# Side-chain replacements in a minibinder for an FHA domain-containing protein

The target is an FHA domain-containing protein from Bdellovibrionota; the sequence may cover only one domain.

Target sequence: MIFYILVNQITTLFLSMNLLTTLTFDSEIASYLYGGPSEDVFFSVTNNRRTLAIKPSQKERLSNLLIITRTRKYYFDLKYDGMNPHQFIEVKDGVINHAMKELVTTSDYQILEGASSILFINKRDGPVTVNGQKLDKTDHLSKGVPIIFEGSRILN

Starting binder, 68 residues: MSEKRFTDEENGLTFVFLGDEPADQIADALEFFEELSEEYPNEEFLEAFERNRAALERLRARLERAAQ

Predicted complex (target, then binder):
Amino acid sequence: MIFYILVNQITTLFLSMNLLTTLTFDSEIASYLYGGPSEDVFFSVTNNRRTLAIKPSQKERLSNLLIITRTRKYYFDLKYDGMNPHQFIEVKDGVINHAMKELVTTSDYQILEGASSILFINKRDGPVTVNGQKLDKTDHLSKGVPIIFEGSRILN
Amino acid sequence: MSEKRFTDEENGLTFVFLGDEPADQIADALEFFEELSEEYPNEEFLEAFERNRAALERLRARLERAAQ
């Protein structure tokens, strides 16, 4: 699976205690920062320093993860999903694209597809939850991941 | 594979370096959290970013003291 990540994009990553999740980058990993206790999540970097392996040891206190490569910084929000964890993720740089294709429009939200990302537009009064994150108005989502709106899968 | 691990006990944060450049990586991370704070002014995100910034500043101070 490929994640096209925009600069300063917050990206949700779903983990499971039963499966390994890997992130592979186009450049070497220089450092990573986990915003929680080291005993909560197992991290390992491959010998070529391009892949980070991730496996939680518990499901409730997952935090953020900053990864600094030689070329870019990536911010991930780690969530637990025992049913559909991410497994083998290749990370690519996304670009902003003004030519957007409408995928879905309802009274509650609108979803647009760009070249590098999905744009989610909240049409409700007040914040909603999208992929485990509070969203007040509009945000970018990675292509190729499910969209979970208020606990319901609305796009594959 | 040479790595250095630092833990911030106040916020329970873990920082791992895969080389000999911790000061540069800390500065990069601090700048990045400032940029994120400008793009995501939501209270929940800002609180998380501030926890990370505070931990990184403490780690930077610890490294500076160790180098004296």

The site comprises the target's I29–Y34 strand, strand residues including L66, K73 and Y75, and the N8–I10 loop. The binder pairs its second strand with the first of these and lays two helices across the rest.

All structures and binding effects here are computed, not measured. Each candidate is built on and compared with the reference, the best design so far, initially the starting binder. Replacements are always in the binder.

## L36P

Under L36P, predicted binding is far worse. L36, in the first helix, rests against target N8 and Y75; with proline, the complex cannot be modelled reliably. Proline lacks a backbone NH and probably disrupts the helix. The reference stays.

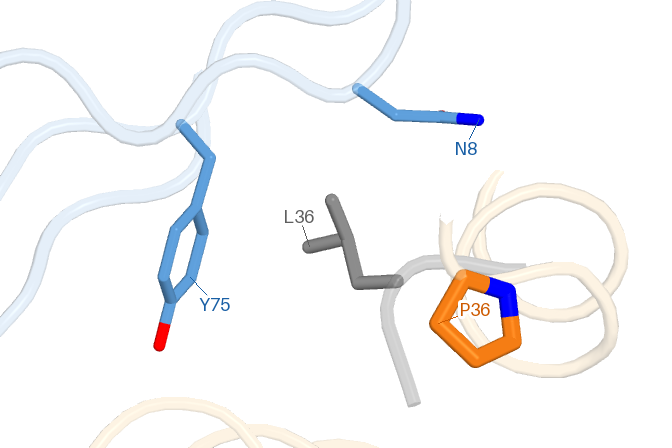
L36P beside target N8 and Y75, with the old side chain gray, the new one orange and target residues blue. Here and below, any dashes link polar atoms that lie close in one sampled model; a bond that most other predictions lack is treated as absent in the text.

## F15M/F45Y

My guess from the modelling is that F15M/F45Y strengthens binding. On the binder's strand, M15 touches target L33 as phenylalanine did. In the second helix, Y45 keeps target I10 but leaves Q133, while binder T14 loses its hydrogen bonds to target G36 and S38. These contacts do not explain the gain, and neither replacement can be credited alone here. Both enter the reference.

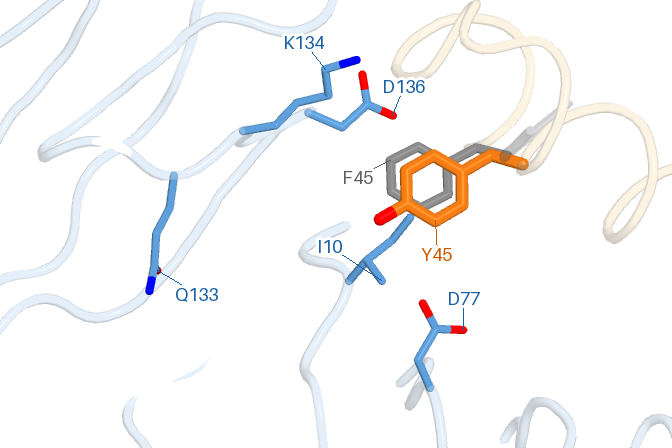
F45Y with target I10, D77 and Q133.

## V16T

When introduced into this binder, V16T has essentially no predicted effect on binding. Both side chains lie against target Y32, and the backbone hydrogen bonding to it persists. Threonine shares valine's branched, strand-friendly shape, which may explain the tolerance. V16 stays.

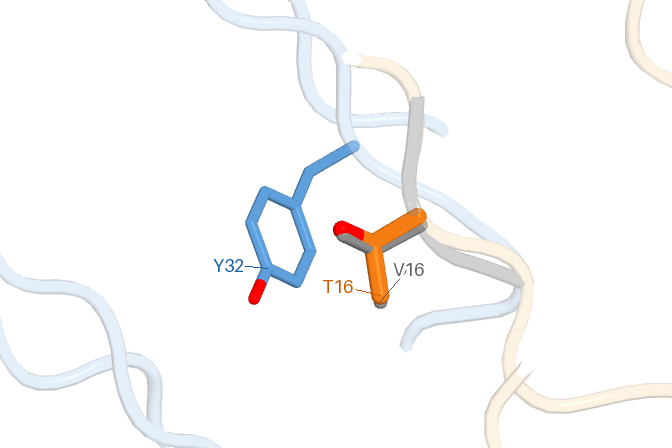
V16T next to target Y32.

## L18Q

Entry L18Q has a predicted effect that is about neutral for binding. In the loop after the binder's strand, glutamine preserves leucine's packing on target I29, A30 and V45 and adds contact with R49. The hydrogen bonds to target A30 and R49 come from the binder's backbone, so a different side chain can keep them. L18 stays.

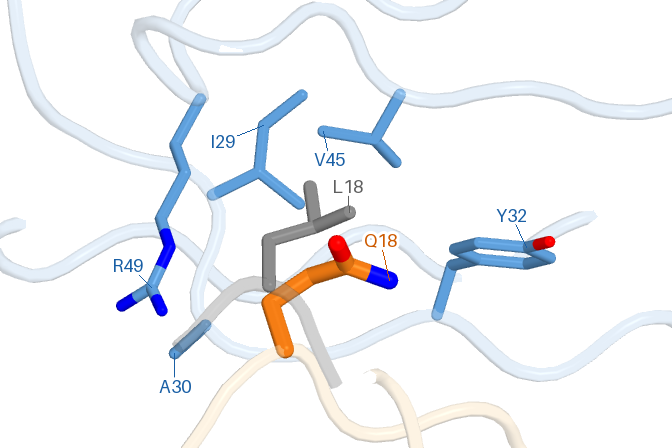
L18Q among target I29, A30, V45 and R49.

## Q25E/Y40F

Set against the reference, Q25E/Y40F is far inferior in predicted binding. E25, in the first helix, still hydrogen-bonds to target S31 but brings a negative charge. F40, in the loop between the helices, keeps contact with target I10 but lacks the hydroxyl that bonded to the backbone of N8 and I10. Either change could be responsible, and the return of binder T14's hydrogen bonds does not compensate. Neither is kept.

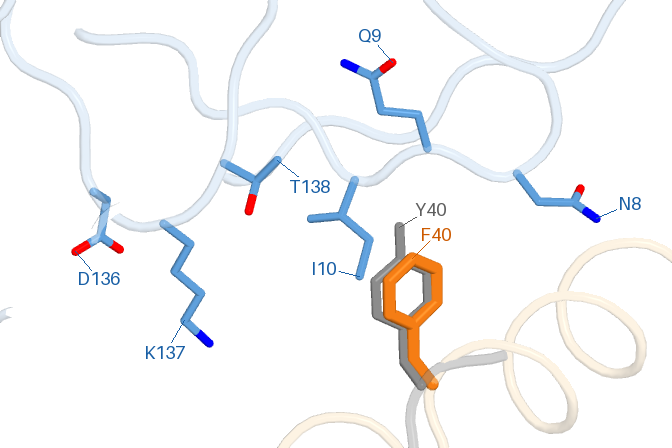
Y40F beside target N8, Q9 and I10.

## L36W

Under L36W, modelled binding is worse. Tryptophan retains leucine's contacts with target N8 and Y75 and extends to Q9 and I10, but binder F32 loses touch with N8. The large ring may crowd a space that leucine already fills well. L36 stays.

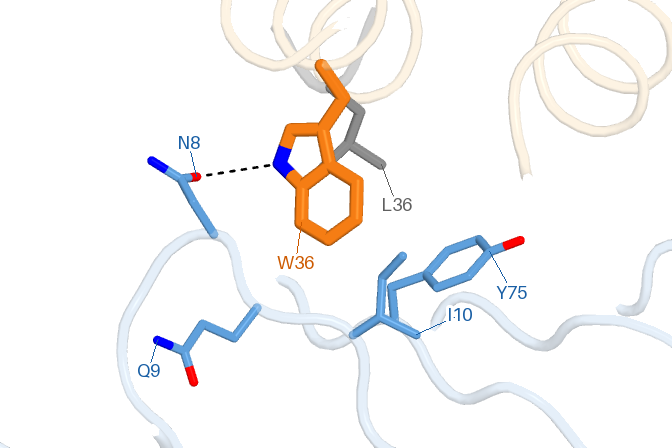
L36W with target N8, Q9, I10 and Y75.

## D20Q

My guess from the prediction is that D20Q leaves binding about unchanged. This loop position trades a salt bridge with target R70 for packing on A30, and new hydrogen bonds form from binder E9 and G12 to target S38 and G36. Gains and losses may cancel. D20 stays.

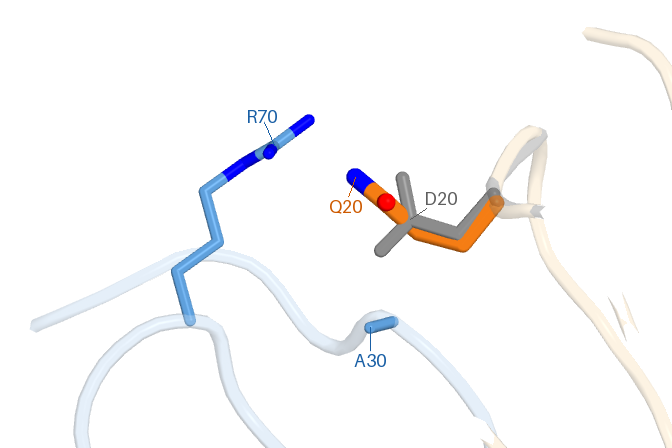
D20Q with target A30 and R70.

## L13M

When introduced into this binder, L13M improves predicted binding. This strand position touches target G35 before and after, while binder F32 gains contact with target Y74. Flexible methionine may settle more easily against the glycine, though the contacts offer little explanation. M13 joins M15 and Y45 in the reference.

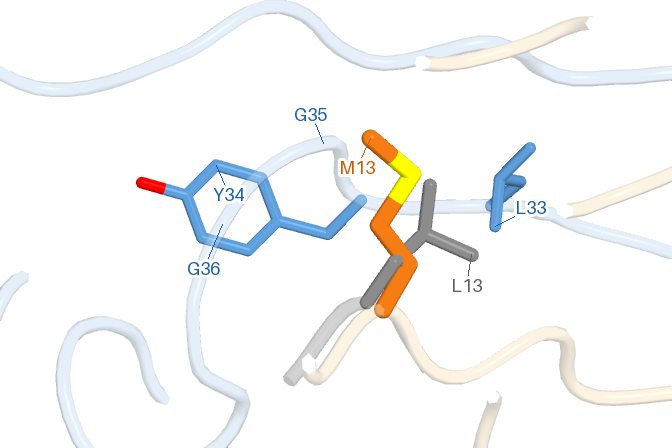
L13M near target L33, Y34, G35 and G36.

## V16T in the M13 background

Entry V16T now has a predicted effect that is unfavorable for binding. Packing and backbone pairing with target Y32 are again preserved, so the contacts do not explain the difference from the earlier result. Threonine's tolerance may depend on its neighbors. V16 stays.

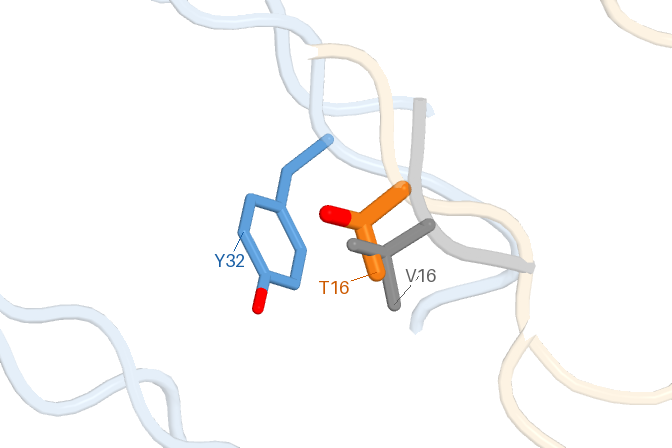
V16T alongside target Y32.

## D28N/E39D

Compared with the reference, D28N/E39D is practically indistinguishable in computed binding. Both positions are in the first helix. D28 only grazes target K73, whereas N28 lies against it and hydrogen-bonds through its own backbone. D39 keeps glutamate's hydrogen bond to target N8. Binder E31 gains a salt bridge to K73, but binder Q25 loses its bond to the target's S31 backbone, perhaps offsetting the gains. Neither replacement is kept.

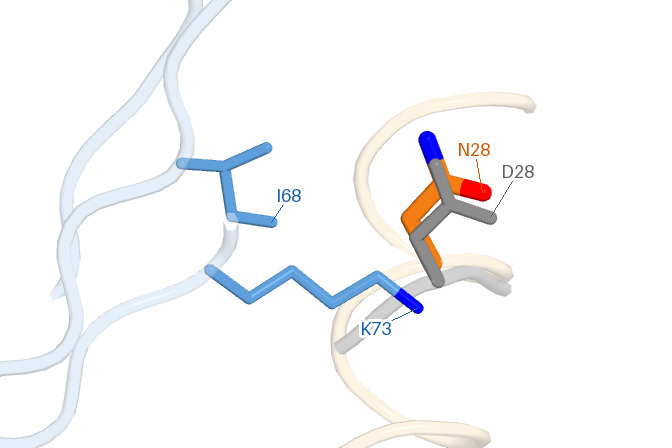
D28N near target I68 and K73.

## D28E

Under D28E, predicted binding is essentially unaffected. The longer acid reaches target K73 and forms a salt bridge, while binder Q25 again loses its bond to the target's S31 backbone. Charge pairs often gain little because both partners must shed water. D28 stays.

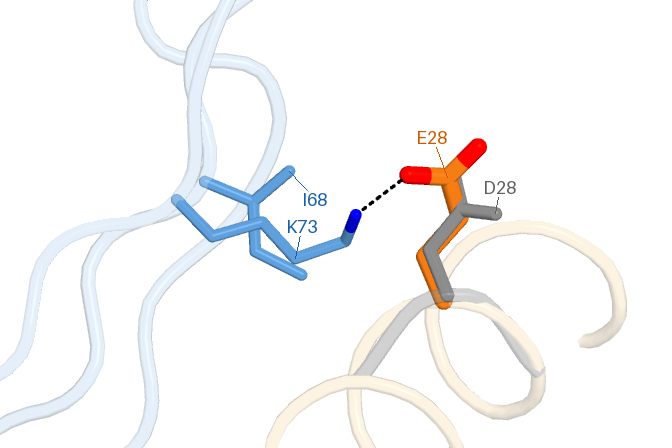
D28E with target I68 and K73.

## Y40M/Y45A

My guess from the model is that Y40M/Y45A greatly weakens binding. M40 still touches target I10 but loses the hydrogen bond to the N8 backbone. A45 gives up tyrosine's packing on target I10 and K137. Removing both rings probably leaves I10 poorly covered, though their shares cannot be separated. Both tyrosines stay.

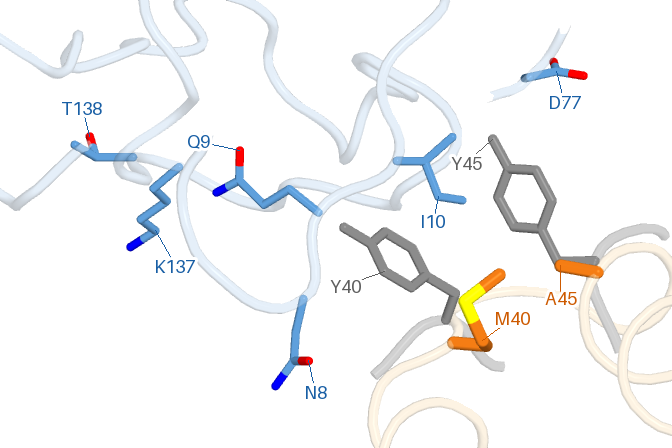
Y40M/Y45A near target N8, I10 and K137.

## R62E

When introduced into this binder, R62E has no appreciable effect on predicted binding. Neither residue at this second-helix position makes lasting contact with the target, which probably explains why charge reversal is tolerated. R62 stays.

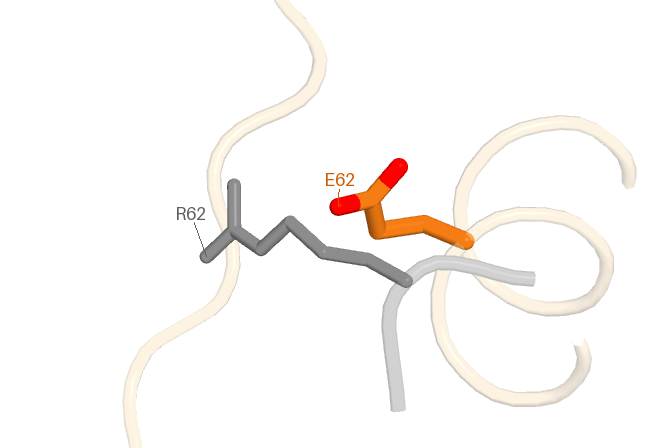
R62E, with no target residue close enough to be drawn.

## E35K/Y40L

Entry E35K/Y40L has a computed effect that is unfavorable for binding. In the first helix, E35 only brushes target N8, and lysine makes no stable contact. L40 touches target I10 and Q133 but cannot hydrogen-bond through its side chain, and binder F32 loses target N8 and Y74. The missing hydroxyl is a recurring suspect, although the charge reversal may contribute. Neither is kept.

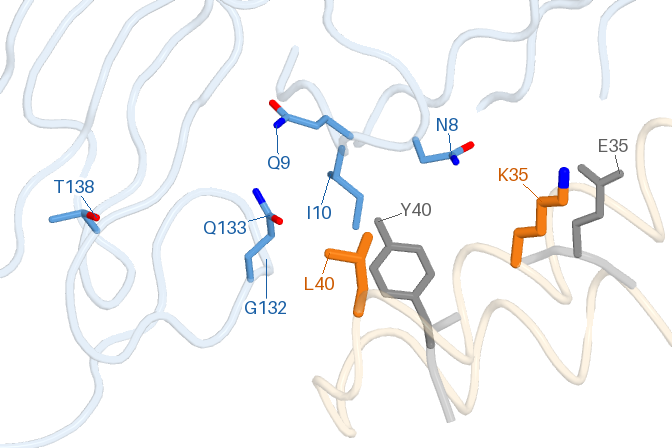
E35K/Y40L near target N8, I10 and Q133.

## E35S/F49E

Set against the reference, E35S/F49E proves far inferior in modelled binding. S35 gains a hydrogen bond to target N8. In the second helix, however, E49 abandons phenylalanine's packing on target Y75, and binder N52 loses its bond to target N64. Putting a charge in place of an interface ring is the likelier cause, though it is not tested alone. The reference stays.

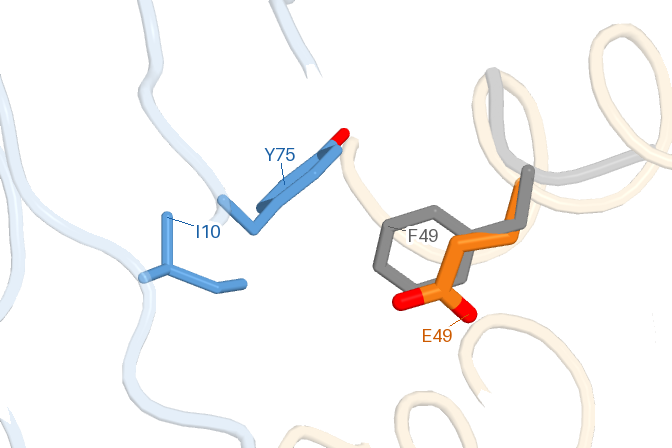
F49E with target I10 and Y75.

## E44Y

Under E44Y, predicted binding is worse. Glutamate at this second-helix position has no persistent target contact, while tyrosine reaches target Q133. Binder Q25 loses its bond to the target's S31 backbone, but that also happens in neutral candidates, so the contacts leave the decline unexplained. E44 stays.

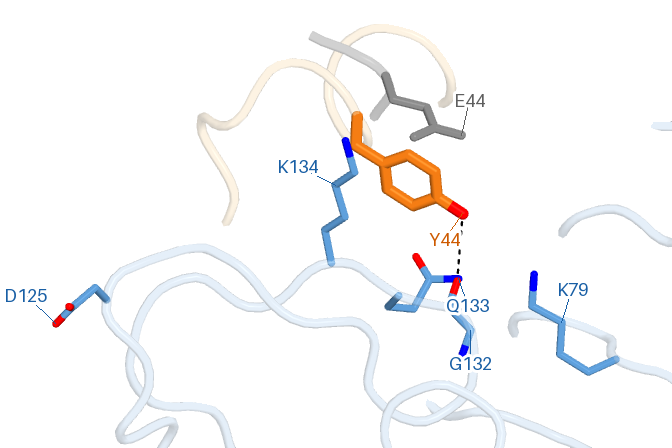
E44Y near target G132, Q133 and K134.

## M13Y/Q25F

My guess from the computation is that M13Y/Q25F weakens binding sharply. Y13 keeps target G35 and adds L33. F25 lies against target S31 and I68 but forfeits glutamine's hydrogen bonds to the S31 side chain and backbone. Lost polar pairing could account for the drop, as could the bulk of either ring. Neither is kept.

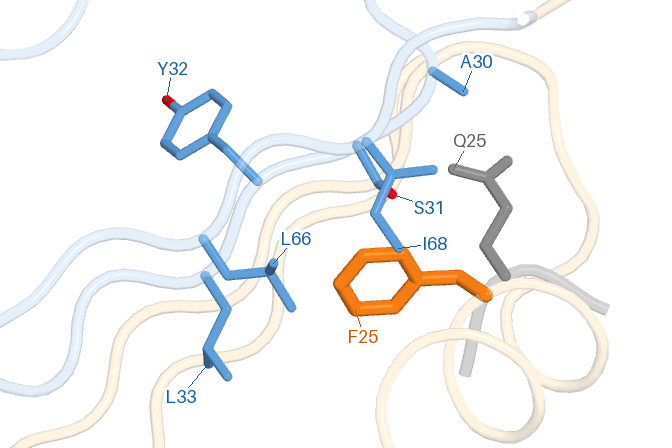
Q25F among target A30, S31 and I68.

## M15F

When introduced into this binder, M15F impairs predicted binding. Both residues touch target L33, though binder L18 loses its packing on target R49. This reversion isolates position 15 and suggests that methionine contributed to the earlier F15M/F45Y gain, perhaps by fitting against L33 more easily than a rigid ring. M15 stays.

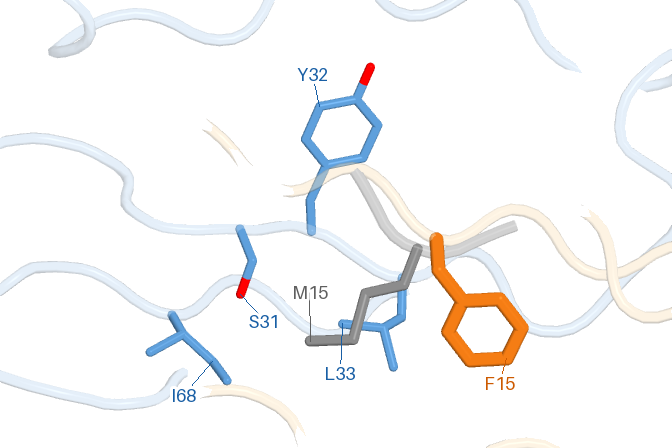
M15F beside target S31, Y32, L33 and I68.

## F33V/F49W

Entry F33V/F49W has a predicted effect that is roughly neutral for binding. In the first helix, F33 covers target L66 and Y75, whereas valine just skims L66. W49 keeps phenylalanine's contact with target Y75, adds a hydrogen bond to it and reaches I10. The larger ring may make up for the smaller residue at 33. Neither is kept.

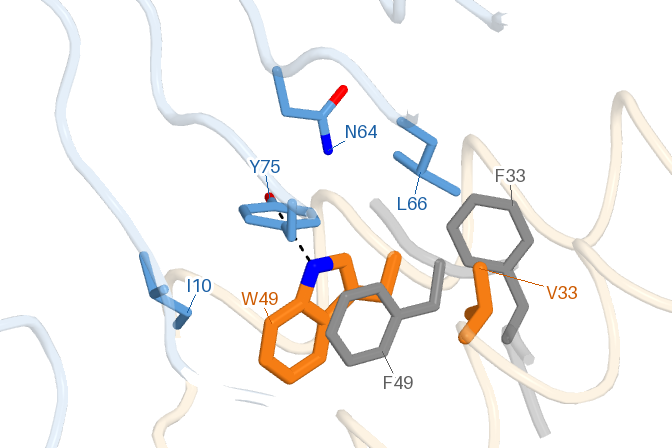
F33V/F49W with target I10, L66 and Y75.

## The resulting design

The best design carries L13M/F15M/F45Y. Its predicted binding is far better than the starting binder's, and its interface is modelled with confidence.

Final sequence: MSEKRFTDEENGMTMVFLGDEPADQIADALEFFEELSEEYPNEEYLEAFERNRAALERLRARLERAAQ

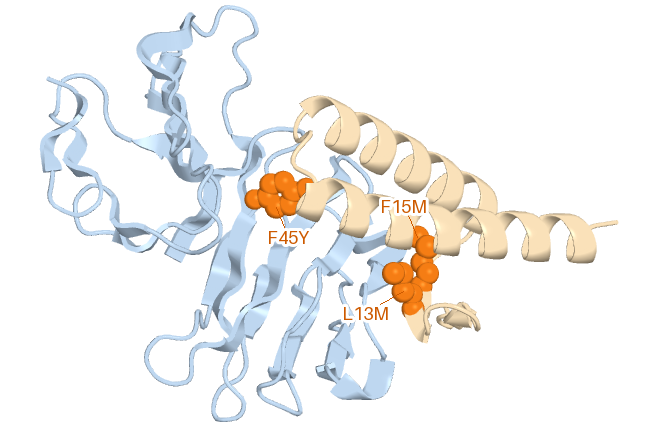
The whole final complex, with the target pale blue, the binder pale orange and side chains that differ from the start as orange spheres.

## What this target wants

The predictions favor a binder strand and adjoining loop that pair, through the backbone of V16 and L18, with target Y32 and A30. Methionine is preferred to leucine at binder position 13, facing target G35, and to phenylalanine at 15, facing target L33. Valine is safer than threonine at 16.

On the helices, the models favor hydrophobic cover for target L66 and Y75, supplied by binder F32, F33, L36 and F49. Position 36 suits leucine, and 49 appears to need a ring. Binder Y40 and Y45 cover target I10, with the Y40 hydroxyl bonding to the target's N8 backbone, while binder Q25 bonds to target S31. Every candidate replacing Q25 or Y40 is predicted to bind worse, although each carries a second replacement.

The predictions argue against proline or tryptophan at binder position 36, tyrosine at 44, removing both tyrosines around target I10, and probably an acid at 49. The polar replacements tried at binder positions 18, 20, 28, 39 and 62 bring no clear predicted gain, even when they add a salt bridge.